The target was the ribonuclease P protein component from Chromatiales bacterium.

Target sequence: MVQRHSSEIKIAGKFIQGQGFPRQNRLTQAANFSHVFKHAQRSGDKYFTILYCRNDLNYPRLGLAIAKKRIRYAVARNRLKRIIRNSFRLAKNQLLGVDIVIMARNQSETAVNGDLFASLEQHWRIVVRINQT

Starting minibinder sequence: QTKEEALREIRAALDAAIDKAEANAKGSITKEQFVEALQAALSVFGELVQASGGLLSFSEKDGVSELDDDAAEVLQDFLDKFDRRILKLQ

Here is the predicted structure of the unmutated complex.
């Protein structure tokens, strides 16, 4: 093994890309949030509101905006964040070139996990259509 | 600047943006004008969060950036208010 990257392992002369959540998939700076907000399209259902825009990168970025007043208990907010991160991680190879901010609505707090994942998967299908024009 | 001062400034700016959008509509607004008004207000929100110097946008946990929970509330309150006052003008 001559070279090793944080999420890659070299086997038989090829890199195998991990599905971790690398730094480039993050809305890690206030400027990145500002970019999404300035150019946002909006998608929503009873569980989530999604703000999204094209980012002209070859990878997606994700930010969370989970309001205390909508989701009062920290454990409930952390559960929602975990579900959103997991859904995004599994879908990120389909979300190329999109910056995304997700807000949670009150009804998401008491929804079962399966309904939350189904909702997010539908939102991802809507969001990827920005790349079809 | 404190967090509470930043949040108060943002709420005031967003309320003013709603008032301006309503006044400019003069009783009705096209779908295109609605989207433009929404994007302008969201741009103000984003700029003021950025100007807060990290008070309102916090570092990631496990690779995901998070907006401060109180700033997220301000954003959600704004979206609800904007829809109530501006959407009806379409």
């Amino acid at each position: 093994m001559v070279q090793r990257h944080s999420s890659e392992i070299k086997i038989a002369g090829k890199f195998i890309q991990g599905q971790g959540f690398p730094r480039q998939n993050r809305l890690t700076q206030a400027a990145n949030f500002s970019h999404v907000f300035k150019h946002a399209q909006r998608s929503g259902d009873k569980y989530f509101t999604i703000l999204y825009c094209r980012n002209d990168l070859n990878y997606p970025r994700l930010g969370l905006a989970i309001a205390k007043k909508r989701i009062r208990y920290a454990v409930a907010r952390n559960r929602l964040k975990r579900i959103i991160r997991n859904s995004f991680r599994l879908a990120k190879n389909q979300l190329l070139g999109v910056d995304i901010v997700i807000m949670a609505r009150n009804q998401s707090e008491t929804a079962v996990n399966g309904d939350l994942f189904a909702s997010l998967e539908q939102h991802w299908r809507i969001v990827v259509r920005i790349n079809q024009t | 600047q404190t967090k509470e001062e930043a949040l108060r400034e943002i709420r005031a700016a967003l309320d003013a943006a709603i008032d301006k959008a309503e006044a400019n509509a003069k009783g009705s607004i096209t779908k295109e004008q609605f989207v433009e008004a929404l994007q302008a207000a969201l741009s103000v929100f984003g700029e003021l969060v950025q100007a807060s110097g990290g008070l309102l946008s916090f570092s990631e946990k496990d690779g995901v950036s998070e907006l401060d929970d109180d700033a997220a509330e301000v954003l959600q309150d704004f979206l609800d208010k904007f829809d109530r006052r501006i959407l009806k003008l379409q």

All structures and effects on binding described here were predicted computationally rather than measured.

## Design 1

The first design combined V35→T, V64→E and D83→N. V35 had no stable target contact, V64 in strand 2 packed against target F21, L62, L64 and R85, and D83 formed a salt bridge with target R42. Adding these replacements was predicted to tighten binding, and this became the working design. T35 stayed off the interface, while E64 and N83 only grazed the target, so the contacts did not explain the gain.

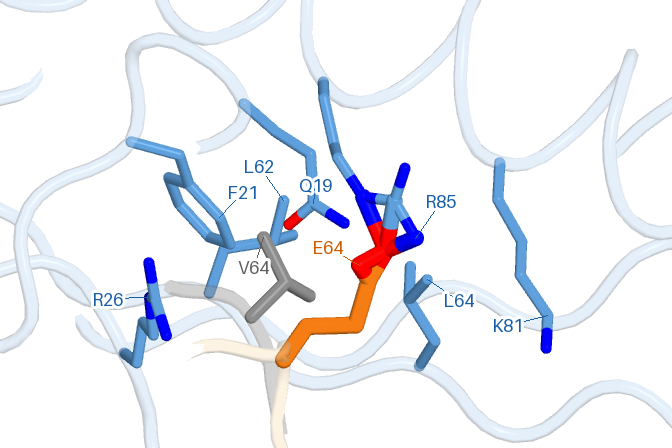
V64→E beside target F21, L64 and R85, with the old side chain gray, the new one orange and target residues blue. Dashes in these pictures mark polar contacts in a single prediction; the description keeps to bonds found in a majority of the models.

## Design 2

S43→A, E64→T and Q76→N followed. S43 lay against target K38, E64 brushed target R26 and R85, and Q76 met target R70 and M103. Judged against the working design, the predicted hold was neither firmer nor looser, and nothing was carried forward. A43 and N76 kept their partners, while T64 touched target L64 and hydrogen-bonded to target R85 without evident net benefit.

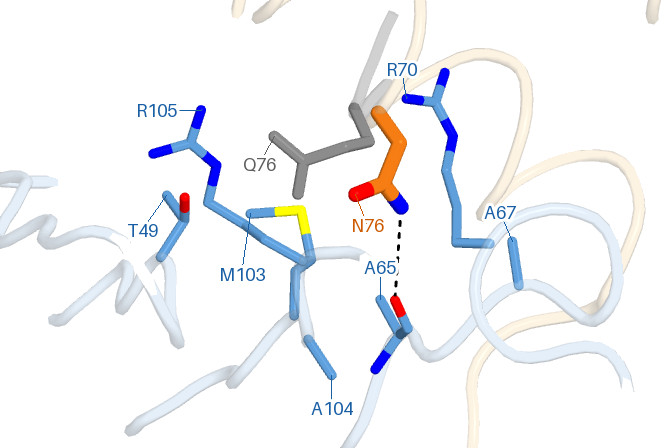
Q76→N near target R70 and M103.

## Design 3

This design carried E36→K, G46→S and L79→M. E36 lacked stable contacts, the G46 backbone hydrogen-bonded to target S34, and L79 in helix 3 skimmed target R42, T49 and M103. The replacements left a stronger predicted binder, which became the working design. K36 made no contact, but S46 bonded to target S34 and packed against target F37. M79 settled against target R42, T49, L51 and M103, its flexible chain probably fitting this patch better than branched leucine.

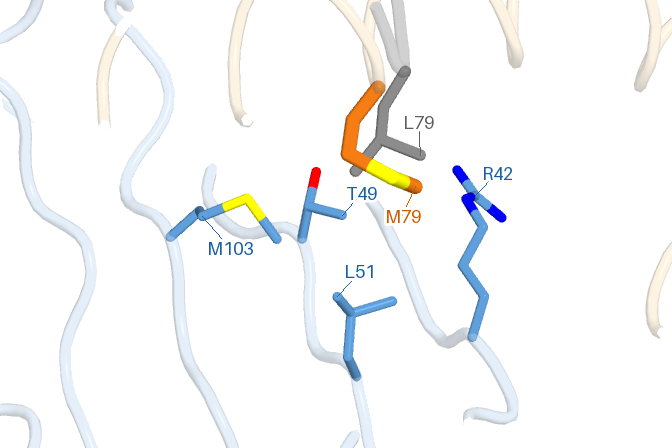
L79→M among target R42, T49, L51 and M103.

## Design 4

Next came Q50→E, D69→E and A72→L. Q50 hydrogen-bonded to target S34, D69 to the backbone of target K68, and A72 rested on target A65 and A67. Adding them was expected to weaken binding, and they were discarded. Both hydrogen bonds survived and L72 also reached target I66, but binder Q39 lost its packing on target residues 38–40. The larger leucine may have displaced the binder.

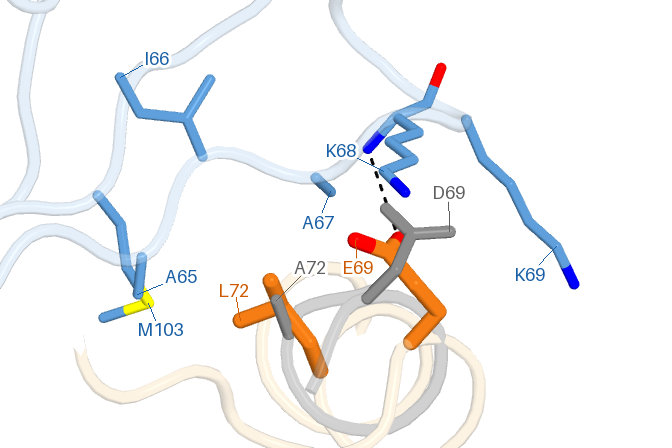
A72→L and D69→E along target A65 to K69.

## Design 5

F34→M, S43→W and L75→Q were tested together. F34 contacted target R42, S43 grazed target K38, and L75 in helix 3 packed against target F37 and M103. Relative to the working design, the modelled hold was far looser. W43 packed on target K38, but M34 lost its contact and Q75 retained only target M103. A polar amide probably suited this hydrophobic patch poorly.

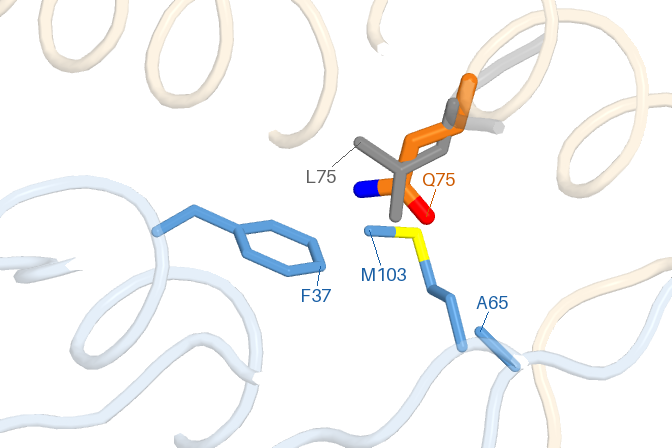
L75→Q beside target F37 and M103.

## Design 6

L75→E, Q76→E and D80→P all fell in helix 3. L75 covered target F37 and M103, Q76 bonded to the backbone of target A67 and A104, and D80 paired with target R70 and R105. These replacements left a far weaker predicted binder. No reliable pose emerged, although burying a charge and placing proline in a helix were both plausible causes.

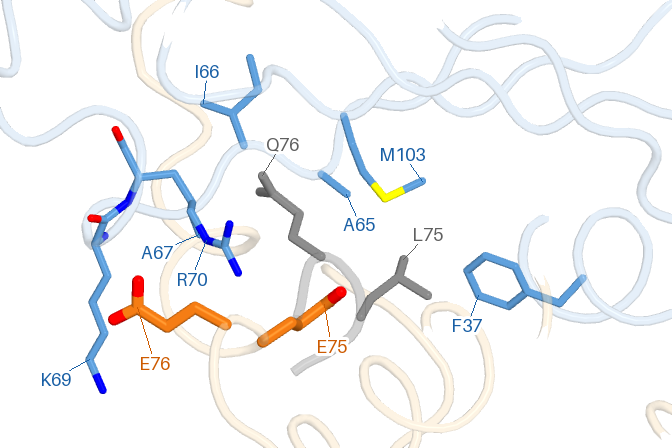
Q76→E and L75→E, overlaid on the earlier pose, near target F37, R70 and M103.

## Design 7

This design introduced L42→A, E60→Q and G63→W. L42 in helix 2 touched target F37 and L51, E60 formed a salt bridge with target R23, and the loop residue G63 bonded through its backbone to target R26. Adding them was predicted to weaken binding. W63 kept its bond, but A42 fell short of target L51 and Q60 lost the salt bridge; either loss could have contributed.

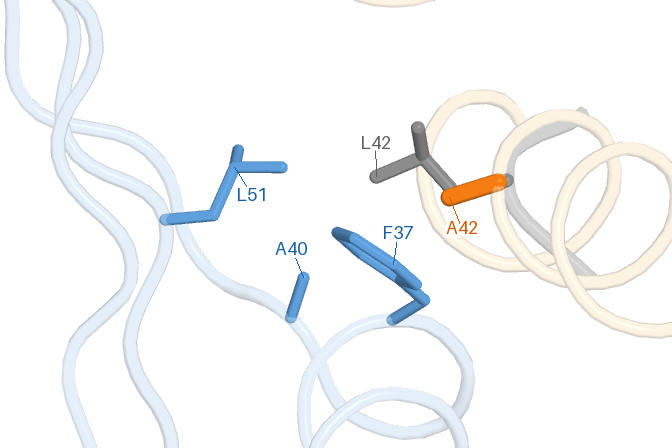
L42→A near target F37 and L51.

## Design 8

F58→W, E64→V and Q76→T were combined. F58 in strand 1 contacted target A30, F33 and F37, E64 paired with target R85, and Q76 bonded to the target backbone beside target R70 and M103. Judged against the working design, the computed hold was firmer, and this variant took its place. W58 spanned target F33, F37, G63 and V101, suggesting that the larger ring filled a hydrophobic recess. V64 packed on target L64 and R85, while T76 kept its predecessor's packing without the hydrogen bonds.

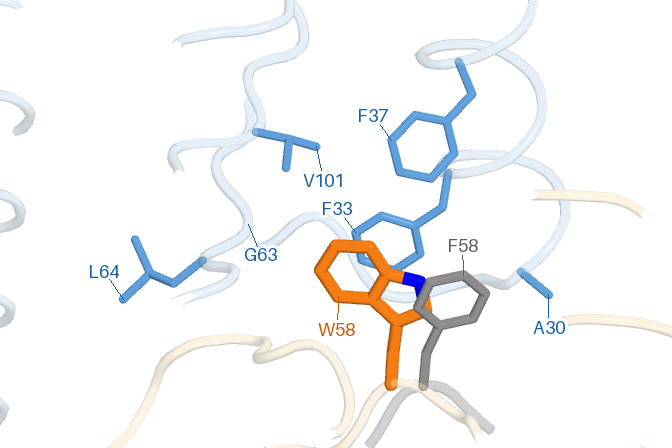
F58→W among target F33, F37, G63 and V101.

## Design 9

The replacements were L67→K, E73→Q and M79→R. L67 paired with the backbone of target L64 and touched target A65, E73 formed a salt bridge with target R70, and M79 covered target R42, T49, L51 and M103. They left a much weaker predicted binder, and were dropped. K67 preserved its contacts, but Q73 lost the salt bridge, and R79 left target R42 and L51 while bonding to the backbone of target A104. Added positive charge probably suited this basic surface poorly.

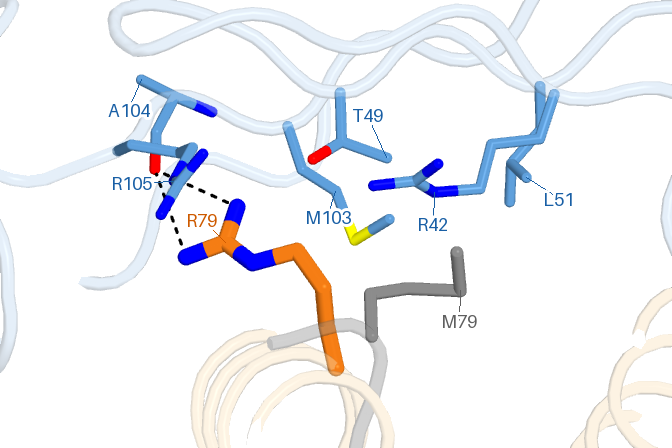
M79→R near target T49, M103 and A104.

## Design 10

E73→Q was next combined with L38→N and L87→Y. E73 paired with target R70, which L38 and L87 did not reach; both merely brushed target R42. Adding these replacements was expected to weaken binding. Q73 exchanged the salt bridge for a hydrogen bond to the backbone of target K69, perhaps a poorer interaction. N38 remained peripheral and Y87 made no stable contact.

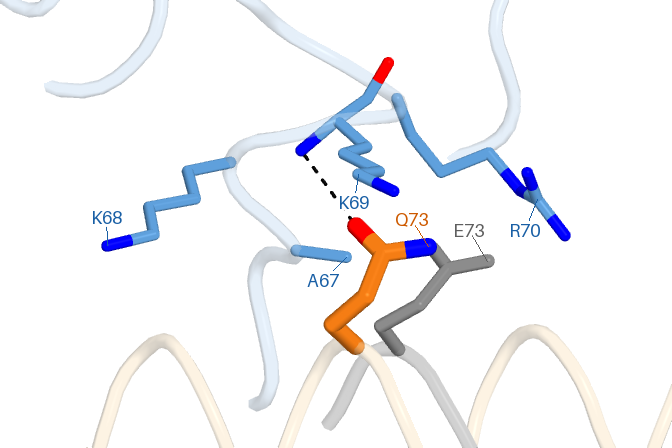
E73→Q beside target A67, K69 and R70.

## Design 11

This design comprised T35→I, W58→F and S65→E. T35 grazed target A40, W58 occupied the recess by target F33 and F37, and S65 touched target F33 while pairing with the backbone of target L64. Compared with the working design, the predicted hold was looser. I35 stayed marginal and E65 gained a hydrogen bond to target N32, but F58 lost target F37, G63 and V101, consistent with a need for the larger ring.

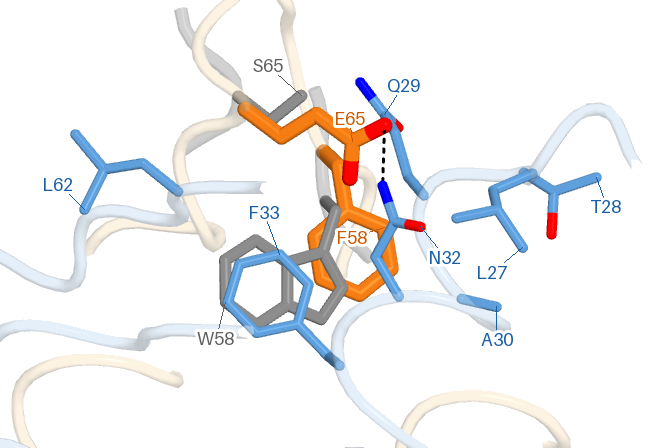
S65→E and W58→F near target Q29, N32 and F33.

## Design 12

Q39→F, L42→N and E73→S followed. Q39 in helix 2 bonded to the backbone of target H39 and A40, L42 packed on target F37 and L51, and E73 paired with target R70. The replacements left a far weaker modelled binder. F39 could not make the hydrogen bonds, N42 lost target L51 despite bonding to the backbone of target F37, and S73 lost the salt bridge. These losses probably accumulated.

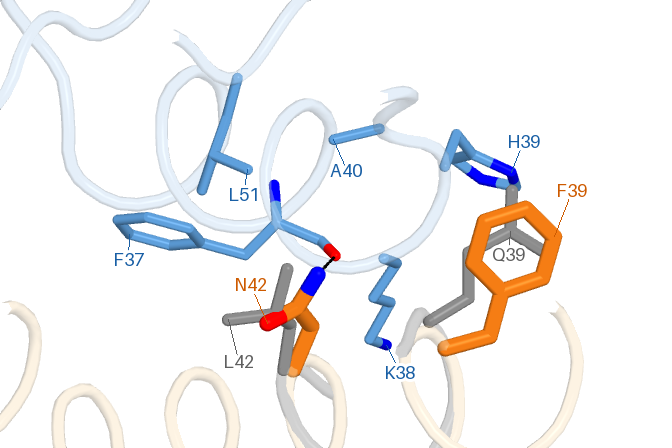
Q39→F and L42→N near target F37, H39, A40 and L51.

## Design 13

S65→R, L67→D and L87→I were introduced together. S65 and L67 both paired with the backbone of target L64, while L87 skimmed target R42. Adding them was predicted to weaken binding. I87 changed little, but neither R65 nor D67 held a stable contact, suggesting that the charged side chains had pulled strand 2 away from the target.

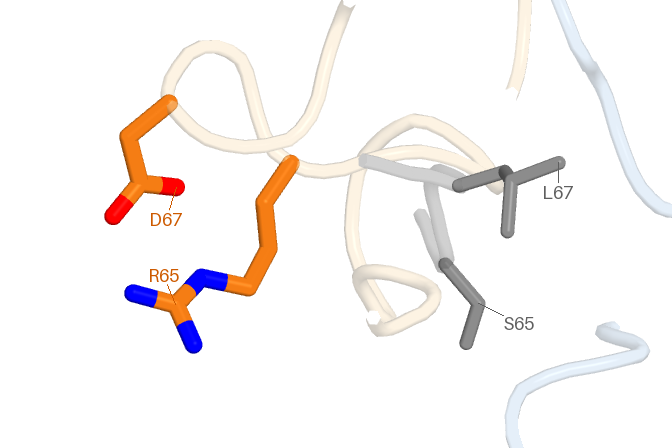
S65→R and L67→D, with the old binder overlaid on the new pose and no target residue close enough to draw.

## Design 14

This design carried F45→W, A72→G and D80→G. F45 lay against target F37, A72 against target A65 and A67, and D80 formed salt bridges with target R70 and R105. Judged against the working design, the computed hold was looser. W45 kept its partner, but G72 scarcely reached the target and G80 lost its salt bridges. The glycines may also have destabilized helix 3.

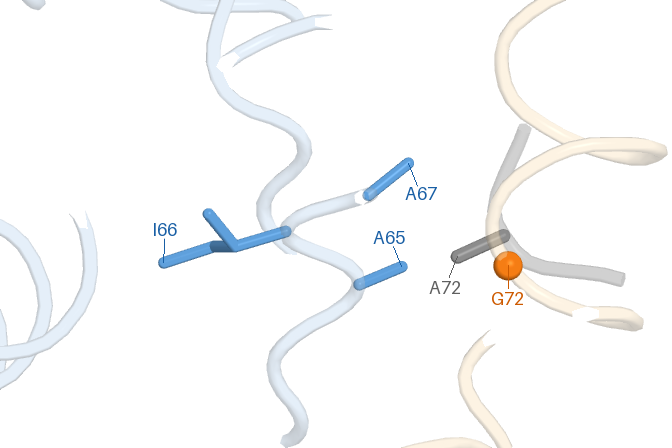
A72→G beside target A65, I66 and A67.

## Design 15

Next were F45→Y, G63→I and E66→D. F45 touched target F37, G63 now had no stable contact, and E66 packed on target L64 and K81, forming a salt bridge with the latter. They left a far weaker predicted binder. Y45 kept its contact and I63 gained target R26, but D66 retained only the salt bridge, and binder W58 withdrew from target G63 and V101. A shorter acid or a stiffer loop may have shifted the strands.

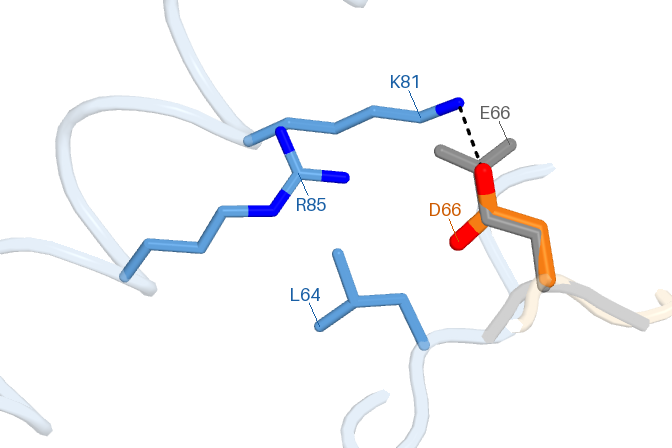
E66→D near target L64, K81 and R85.

## Design 16

S46→V, S65→V and L75→F were tested together. S46 hydrogen-bonded to target S34, S65 met target F33 and L64, and L75 packed on target F37 and M103. Adding them was expected to weaken binding. V46 lost the hydrogen bond, although V65 gained backbone pairing with target L62 and F75 additionally reached target L51 and A65. Binder W58 lost target F37, G63 and V101, possibly crowded out by the added bulk.

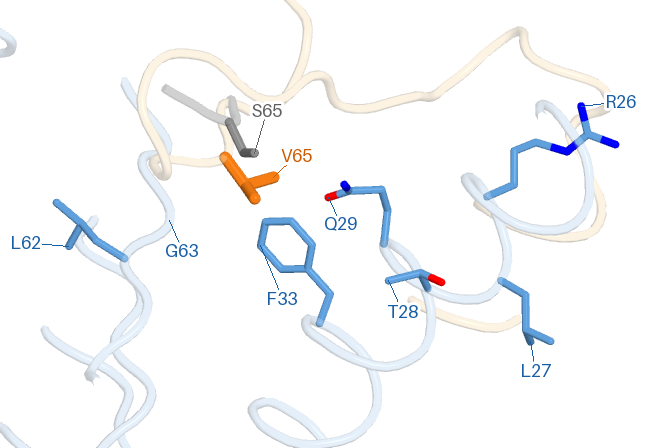
S65→V near target F33 and L62.

## Design 17

The replacements were L38→F, D62→Y and L75→A. L38 brushed target R42, the loop residue D62 brushed target R85, and L75 covered target F37 and M103. Against the working design, the predicted hold was far looser. F38 gained packing on target R42 and L51, and Y62 on target N78, but A75 only grazed target M103, probably leaving the hydrophobic patch underfilled.

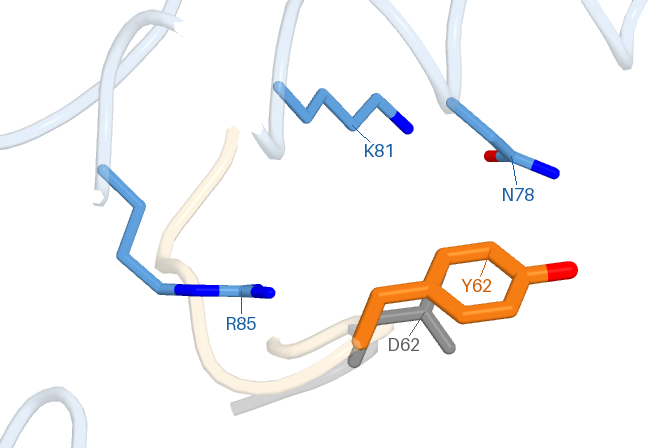
D62→Y near target N78, K81 and R85.

## Design 18

This design combined L42→I, W58→Y and V64→I. L42 contacted target F37 and L51, W58 filled the recess extending to target V101, and V64 touched target L64 and R85. The replacements left a weaker predicted binder. Both isoleucines kept their predecessors' contacts, whereas Y58 shifted toward target Q29 and A30 and, as phenylalanine had, lost target F37, G63 and V101.

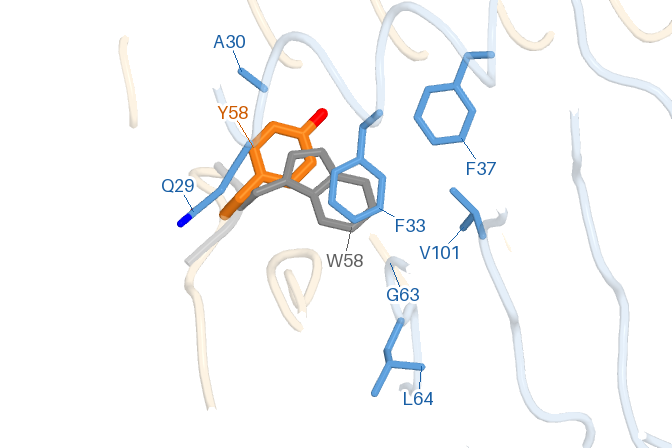
W58→Y near target Q29, A30, F33 and F37.

## The best design and the target's preferences

Design 8, which inherited from designs 1 and 3, was the best overall, with a confidently modelled interface and far stronger predicted binding than the starting minibinder.

Its sequence: QTKEEALREIRAALDAAIDKAEANAKGSITKEQFTKALQAALSVFSELVQASGGLLSWSEKDGVSELDDDAAEVLTDFMDKFNRRILKLQ

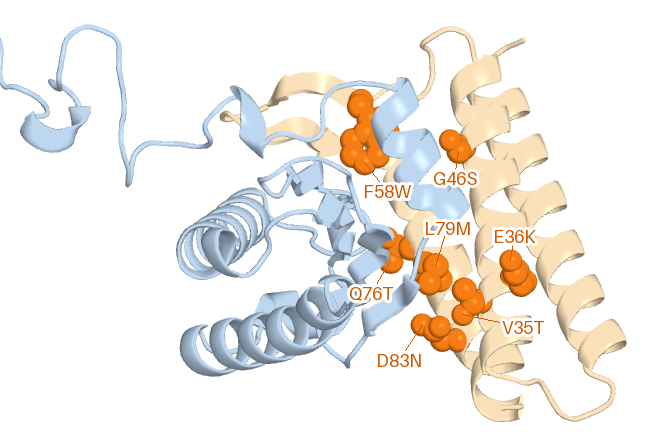
The complete final complex, with the target pale blue, the binder pale orange and side chains differing from the start as orange spheres.

Because replacements always came in groups, the preferences at individual positions remained inferences. The predictions favored well-fitted hydrophobic side chains over target F33, F37, L51, V101 and M103: tryptophan at binder position 58, leucine at 42 and 75, phenylalanine at 45 and methionine at 79, with a small alanine at 72. They also favored keeping binder S65 and L67 paired with the backbone of target L64, hydrogen bonds from binder Q39 and S46, and the acidic binder residues E66, E73 and D80 facing target K81, R70 and R105. Binder position 64 showed no clear preference. The features to avoid, by these predictions, were polar or undersized residues at binder positions 42 and 75, smaller rings at 58, charges at 65, 67 and 79, and proline or glycine in helix 3.